# Mutating an antibody against a transposase

The target is a transposase from Alphaproteobacteria: MLRRLLAQRLAQIERQVARVEATMHALVASDAEPVARLDILVSIPGISIASATALLADMPELGAITGKEAAALAGLAPMSRQSGQWQGQERIQGGRRAVRQALFMPTLCAIQHKSAARAKFEDLVQAGKPRKVAVTAVMRKLIVLANALLRDRLKWAPEPA

The starting antibody Fv, numbered sequentially along each chain: VH: EVQLLESGGGLVQPGGSLRLSCAASGFTISGYAMSWVRQAPGKGLELVSDIKTKIRNYATYYSDSVKDRFTISRDDSKNTLYLQMNSLRAEDTAVYYCTVLLYYDGDYWGQGTLVTVSS VL: DIQLTQSPSSLSASVGDRVTITCRASQSLIDAFLNDLHWYQQKPGKAPKLLIYRASTLQSGVPSRFSGSGSGTDFTLTISSLQPEDFATYYCQHRGDDGATFGGGTKVEIK

Here is the predicted structure of the unmutated complex.
């Protein structure tokens, strides 16, 4: 039962990836500028062609706005509830769900590797943040990073040894 | 070949005005934030002003030293950046550079235009 | 606002020397995993030229004797073996979404 469910899910994901890649390649292949933007985003560890294509499709203004605006449009800007009786943890409201969905797997991938993203995640968990809140915070940093790289027309470069 | 060419510098009396222009060629400025950076003789580099793109409603920044005296503008249809300088002072004497930062293709700086404010 | 302090303000060196220039920021320059600190070279009468961006990445066409290191608030530009064309003034720069700040510069002179 569980093995069959996982196999069905994997097959579904693979078909979705192939269809998205084919559609997005057809849409952008006629223009060199979209190809350059895809190359920049894919240079970020954990971001696939499918994720990069979805980000550009669902946030075409990416790279032309501020990092704060990009986070807000993705619904990743922290919202604080500050009242004497009700003090909750910061929560995410609004924004473009499709962008958050496109960032989720790249964020998990970035956290798994030795990286600044993993360090950020671990620091937040150590400070008592729920894991989902920590993932969302890293996700916010990734959209801000993507925005900065597109703004500057630069690929991600790993830190030197 | 990308080029940024500044013009409009010269000698002006304190309290006078000048308008600098920066003509870009080899690329279109419409997608890029543009800046003016100045360098007083024998001194370092100072950001004067910055102007964003149409998506950012052409939002502007001015250093405190020039705020309310200088006005940055751009005409994307003419591929040109401008700096209107009013109420000029001796401390505004500098070489003024037009610049756009492009890490992928390199950054671009003009050759600079000299503004001298002297009695 | 962010302030950048370069040290030394000038130095004298001979061809072949190892040269180290520092830049200290008044607050951390890390944003979204990027160290937004850049190094420029300027020769007299010329516009500045980008050498190193984001603390440690060499710009295309820059010789490998140039290197950058550091993170957060403390940054270093190193020239491993000074050449005659390297006598110039060096600036660090921070640039974010809403502005840029330059360090005061470091003049490297022939001894």
């Amino acid at each position: 039962m569980l093995r069959r469910l996982l196999a069905q899910r994997l097959a579904q994901i693979e078909r979705q990836v192939a269809r998205v890649e084919a559609t997005m390649h057809a849409l952008v292949a006629s223009d060199a500028e979209p190809v350059a933007r895809l190359d920049i985003l894919v240079s970020i560890p954990g971001i696939s062609i499918a994720s990069a294509t979805a980000l550009l499709a669902d946030m075409p203004e990416l790279g032309a706005i501020t990092g704060k605006e990009a986070a807000a449009l993705a619904g990743l800007a922290p919202m604080s509830r500050q009242s004497g009786q009700w003090q909750g943890q910061e929560r995410i409201q609004g924004g473009r769900r499709a962008v958050r969905q496109a960032l989720f797997m790249p964020t998990l991938c970035a956290i798994q590797h030795k990286s600044a993203a993993r360090a950020k995640f671990e620091d937040l968990v150590q400070a008592g943040k729920p894991r989902k809140v920590a993932v969302t915070a890293v996700m916010r940093k990734l959209i801000v990073l993507a925005n900065a790289l597109l703004r500057d027309r630069l690929k991600w470069a790993p830190e030197p040894a | 070949e990308v080029q940024l060419l500044e013009s409009g510098g010269g000698l002006v009396q304190p309290g006078g005005s000048l308008r600098l222009s920066c003509a870009a060629s080899g690329f279109t400025i419409s997608g890029y934030a543009m800046s003016w950076v100045r360098q007083a003789p024998g001194k370092g580099l100072e950001l004067v002003s910055d102007i964003k793109t149409k998506i950012r409603n052409y939002a502007t920044y001015y250093s405190d030293s020039v705020k309310d005296r200088f006005t940055i503008s751009r005409d994307d249809s003419k591929n040109t950046l401008y700096l209107q300088m009013n109420s000029l002072r001796a401390e505004d004497t500098a070489v003024y550079y037009c610049t756009v930062l492009l890490y992928y293709d390199g950054d671009y700086w003009g050759q600079g235009t000299l503004v001298t404010v002297s009695s | 606002d962010i302030q950048l302090t370069q040290s030394p303000s000038s130095l004298s060196a001979s061809v072949g020397d190892r040269v180290t220039i520092t830049c200290r920021a008044s607050q951390s320059l890390i944003d979204a995993f990027l160290n937004d600190l850049h190094w420029y070279q300027q020769k007299p009468g010329k516009a500045p030229k980008l050498l190193i961006y984001r603390a440690s990445t060499l710009q295309s066409g820059v010789p490998s004797r140039f290197s950058g290191s550091g993170s957060g608030t403390d940054f270093t530009l190193t020239i491993s073996s000074l050449q005659p064309e390297d006598f110039a003034t060096y600036y660090c720069q921070h640039r974010g979404d809403d502005g840029a700040t330059f360090g005061g510069g470091t003049k490297v002179e022939i001894k």

All structures and changes in binding here are computed predictions, not measurements.

## Design 1

Light-chain Asp97 forms a salt bridge with the target's Arg151, hydrogen-bonds to the Gly67 backbone and rests against Thr66. What happens with lysine in place of Asp97?

Predicted affinity decreases sharply, and the starting design stays. The complex cannot be modelled reliably, but a positive charge facing Arg151 would probably turn attraction into repulsion.

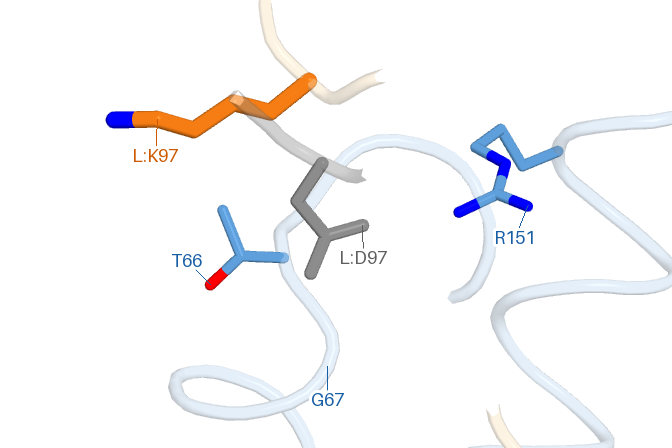
Lysine (orange) in place of light-chain Asp97 (gray), with the target's Thr66, Gly67 and Arg151 (blue). In every panel, a dashed line is a polar contact in that particular model; the discussion ignores those that don't recur across predictions.

## Design 2

What about serine in place of light-chain Asp97, together with leucine in place of light-chain Tyr53, a framework residue touching the target's Leu154?

The pair is predicted to impair binding and is dropped. No trustworthy structure emerges. Serine cannot form the salt bridge, although either mutation could be responsible.

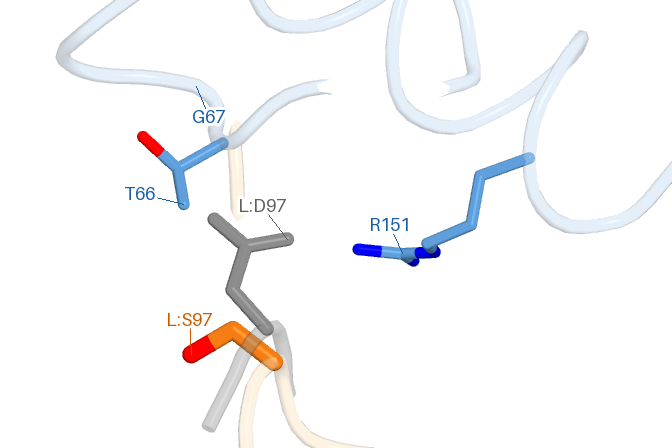
Serine in place of light-chain Asp97, with the target's Thr66, Gly67 and Arg151.

## Design 3

Can asparagine, similar in shape but neutral, serve in place of light-chain Asp97 opposite the target's Arg151?

Predicted affinity is lower, so aspartate stays. The binding geometry is again uncertain, but a loss from so conservative a mutation suggests that the negative charge itself matters.

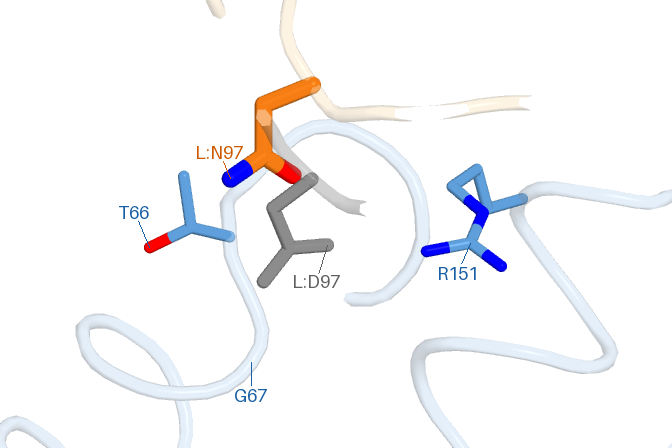
Asparagine in place of light-chain Asp97, with the target's Thr66, Gly67 and Arg151.

## Design 4

Light-chain Ala32 lies against Val144 and Leu145 on a target helix. How does leucine fare in place of Ala32?

It scores far below the starting design and is discarded. Its contacts cannot be assigned with confidence. Leucine suits a hydrophobic surface chemically, so the likely problem is lack of room.

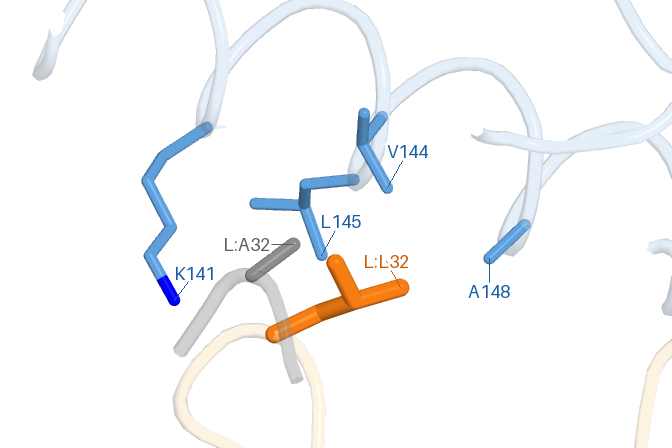
Leucine in place of light-chain Ala32, with the target's Lys141, Val144, Leu145 and Ala148.

## Design 5

Light-chain Arg54 forms a salt bridge with the target's Asp152 and touches Leu154, while sitting near the like-charged Arg151. What does isoleucine do in place of Arg54?

Predicted affinity decreases, and arginine remains. There is no dependable model to inspect, but losing a polar partner for Asp152 may outweigh any relief from repulsion.

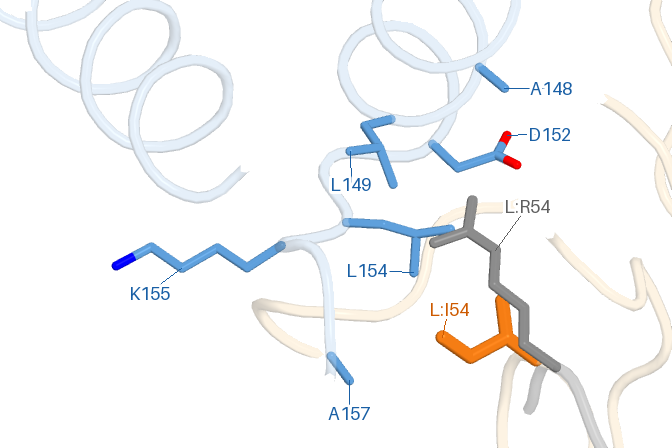
Isoleucine in place of light-chain Arg54, with target residues including Asp152 and Leu154.

## Design 6

Heavy-chain Tyr32 rests on the target's Arg153, light-chain Ala32 on Val144 and Leu145, and light-chain Arg54 pairs with Asp152. What follows from valine in place of all three?

Predicted affinity is much lower, leaving the starting design ahead. The antibody's placement is unresolved. Crowding at light-chain position 32 and an unpartnered Asp152 would fit the earlier results, but the three effects cannot be separated.

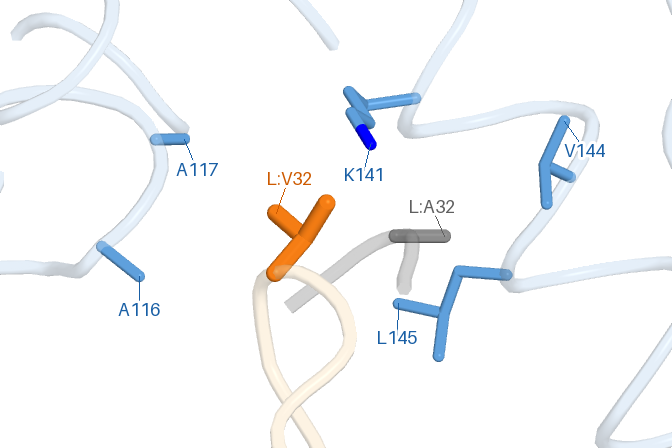
Valine in place of light-chain Ala32, with target residues including Val144 and Leu145.

## Design 7

Neither heavy-chain Ile29 nor light-chain Gln59 touches the target consistently. What comes of phenylalanine in place of Ile29 and leucine in place of Gln59?

Predicted affinity increases, making this the best design so far. Neither new residue makes steady contact either. However, heavy-chain Leu101 now meets the target's Asp152 and Arg153, with a backbone hydrogen bond to the latter, while heavy-chain Tyr104 stops packing against Arg153 and Leu154. One or both mutations may act indirectly, by adjusting the loops.

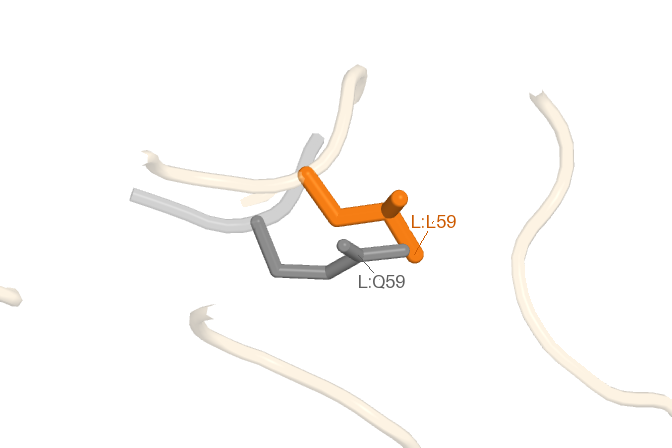
Leucine in place of light-chain Gln59, with no target residue close enough to draw.

## Design 8

Light-chain Asp31 only grazes the target's Val144. How does the design respond to tyrosine in place of Asp31?

The mutation is predicted to improve binding and is carried forward. Tyrosine lies against Val144 and Ala148 and hydrogen-bonds to the Gly67 backbone. Its ring probably covers this hydrophobic patch better than a short, charged side chain can.

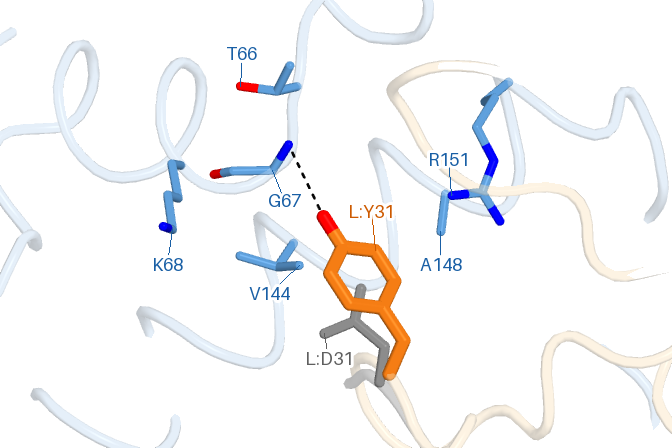
Tyrosine in place of light-chain Asp31, with target residues including Gly67, Val144 and Ala148.

## Design 9

Heavy-chain Arg56 now touches the target's Ala64 and Ile65, hydrogen-bonds to the Ala64 backbone and forms a salt bridge with Glu69. What is the effect of threonine in place of Arg56?

Predicted affinity is about the same, and design 8 stands. Threonine keeps only the packing on Ala64. New hydrogen bonds may compensate: heavy-chain Lys52 bonds to the Ala64 backbone, and heavy-chain Tyr32 to the target's Glu33.

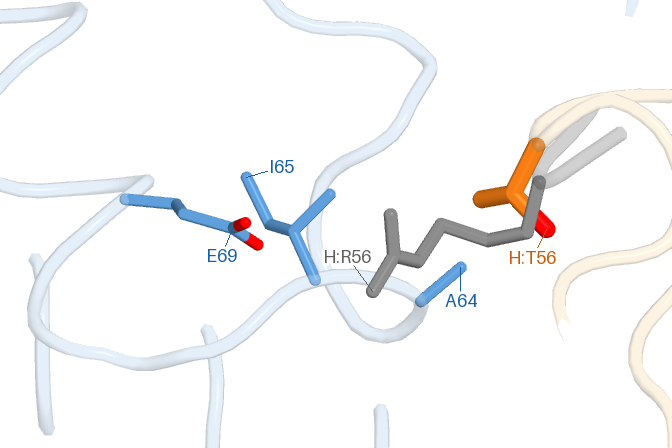
Threonine in place of heavy-chain Arg56, with the target's Ala64, Ile65 and Glu69.

## Design 10

Heavy-chain Leu102 brushes the target's Arg153, and heavy-chain Tyr103 lies against Ala36, Arg37, Ile40 and Arg153. Light-chain Arg54 pairs with Asp152 and hydrogen-bonds to the Lys155 backbone. What happens with asparagine in place of Leu102, glycine in place of Tyr103 and tyrosine in place of Arg54?

Predicted affinity is higher, and all three mutations enter the best design so far. Asn102 touches Asp152 and makes backbone-involving hydrogen bonds with Arg151 and Arg153. Gly103 makes little contact, while neighboring Tyr104 gains a hydrogen bond to the target's Glu33 and loses those to Ala36 and Asp39.

Light-chain Tyr54 covers Leu149, Asp152 and Leu154 and hydrogen-bonds to Asp152, combining packing with a polar group that isoleucine and valine lack. That may help, but no single mutation can take the credit.

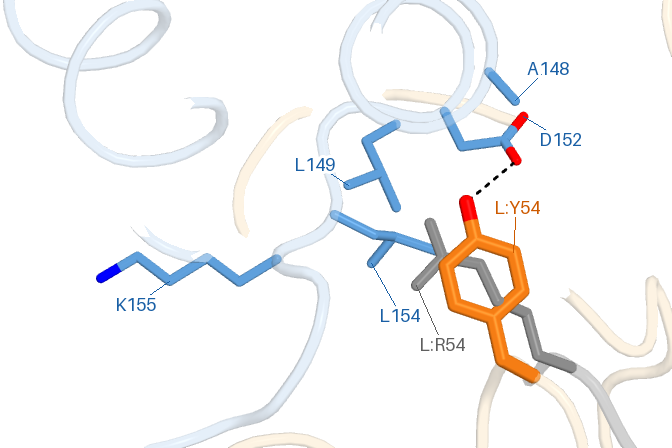
Tyrosine in place of light-chain Arg54, with target residues including Leu149, Asp152 and Leu154.

## Design 11

Heavy-chain Ile55 contacts the target's Glu61 and Ala64, and light-chain Tyr53 contacts Leu154. How do valine in place of Ile55 and proline in place of Tyr53 compare?

Predicted affinity hardly changes, so design 10 is retained. Valine keeps Ala64 but loses Glu61, and proline still meets Leu154. Both positions seem to tolerate these smaller side chains, at least together.

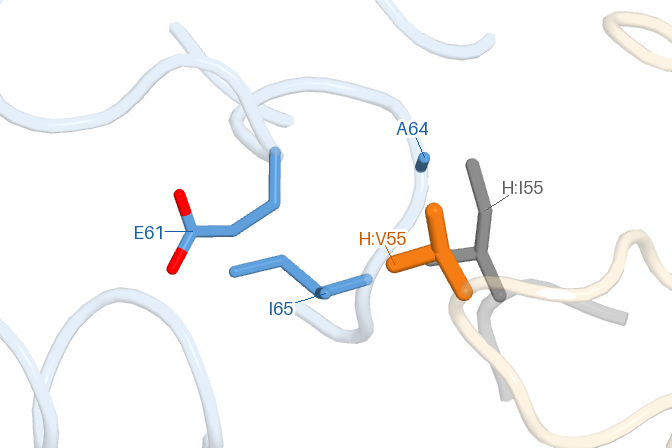
Valine in place of heavy-chain Ile55, with the target's Glu61, Ala64 and Ile65.

## Design 12

Light-chain Ala32 sits on the target's Val144 and Leu145, while light-chain Tyr54 engages Leu149, Asp152 and Leu154. What about glycine in place of Ala32 and glutamine in place of Tyr54?

This design scores far below the best design so far and is set aside. Both new residues merely skim the target, and position 54 loses its hydrogen bond to Asp152. Reduced hydrophobic packing is a plausible cause, though each mutation's share is unknown.

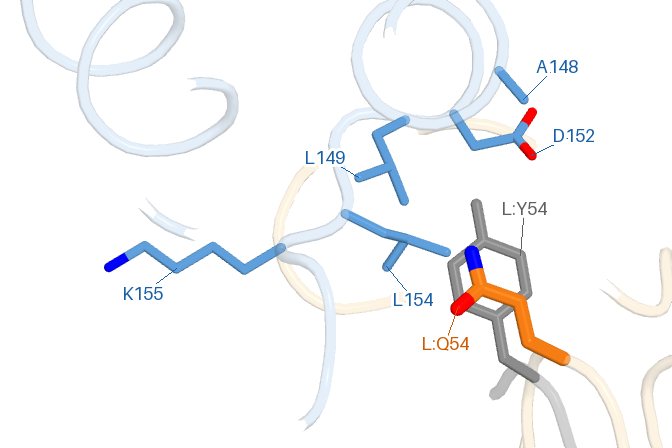
Glutamine in place of light-chain Tyr54, with target residues including Leu149, Asp152 and Leu154.

## Design 13

Heavy-chain Arg56 now lies along the target's Ala64, Ile65 and Thr66, while heavy-chain Gly103 scarcely meets Asp152 and Arg153. What results from methionine in place of Arg56 and phenylalanine in place of Gly103?

Predicted affinity decreases steeply, and neither mutation is kept. Methionine loses Thr66, phenylalanine adds no firm contact, and heavy-chain Tyr104 slips off Arg153. These modest shifts do not fully explain the drop. Since threonine was tolerated at position 56, the rearranged loop may need glycine's flexibility, but that is untested.

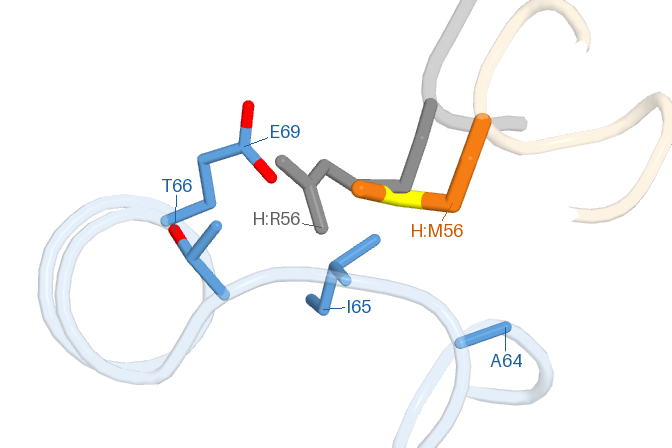
Methionine in place of heavy-chain Arg56, with the target's Ala64, Ile65, Thr66 and Glu69.

## Design 14

Heavy-chain Tyr104 hydrogen-bonds to the target's Glu33 and rests against Glu33, Ala36 and Arg153. How does aspartate fare in place of Tyr104?

It is predicted to impair binding and is not adopted. Aspartate only brushes Arg153, Leu154 and Lys155, and heavy-chain Asn102 loses its contacts with Arg151 and Asp152. A short acid probably cannot replace the ring's packing, and may be repelled by Glu33.

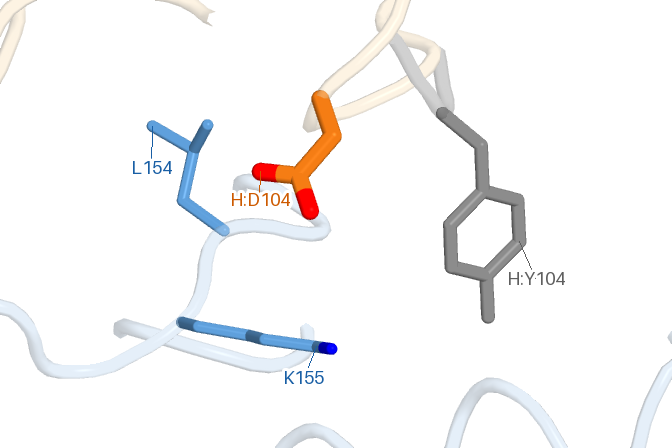
Aspartate in place of heavy-chain Tyr104, with the old binder overlaid on the new pose and the target's Leu154 and Lys155.

## What the predictions favor

Design 10 is the best overall, with a confidently modelled interface and predicted affinity far above the start. It carries heavy-chain Phe29, Asn102 and Gly103, and light-chain Tyr31, Tyr54 and Leu59.

Its sequence is: VH: EVQLLESGGGLVQPGGSLRLSCAASGFTFSGYAMSWVRQAPGKGLELVSDIKTKIRNYATYYSDSVKDRFTISRDDSKNTLYLQMNSLRAEDTAVYYCTVLNGYDGDYWGQGTLVTVSS VL: DIQLTQSPSSLSASVGDRVTITCRASQSLIYAFLNDLHWYQQKPGKAPKLLIYYASTLLSGVPSRFSGSGSGTDFTLTISSLQPEDFATYYCQHRGDDGATFGGGTKVEIK

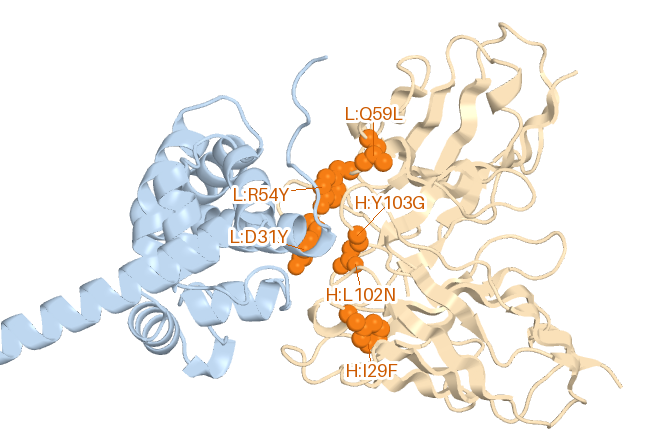
The final complex, with the target pale blue, the binder pale orange and mutated side chains as orange spheres.

The predictions favor hydrophobic cover for the target's Val144, Leu145, Ala148 and Leu149, supplied by light-chain residues 31 to 34. Tyrosine suits position 31, while position 32 appears to need alanine's small size.

The target's Arg151 is best met by an acid at light-chain 97. Around Asp152, Arg153 and Leu154, the favored combination mixes rings with hydrogen bonding: light-chain Tyr54, heavy-chain Asn102 beside Gly103, and heavy-chain Tyr104 reaching Glu33. Contacts near Ala64 look more forgiving.

The predictions argue against a neutral or positive residue at light-chain 97, extra bulk at light-chain 32, a purely aliphatic side chain at light-chain 54, and aspartate at heavy-chain 104.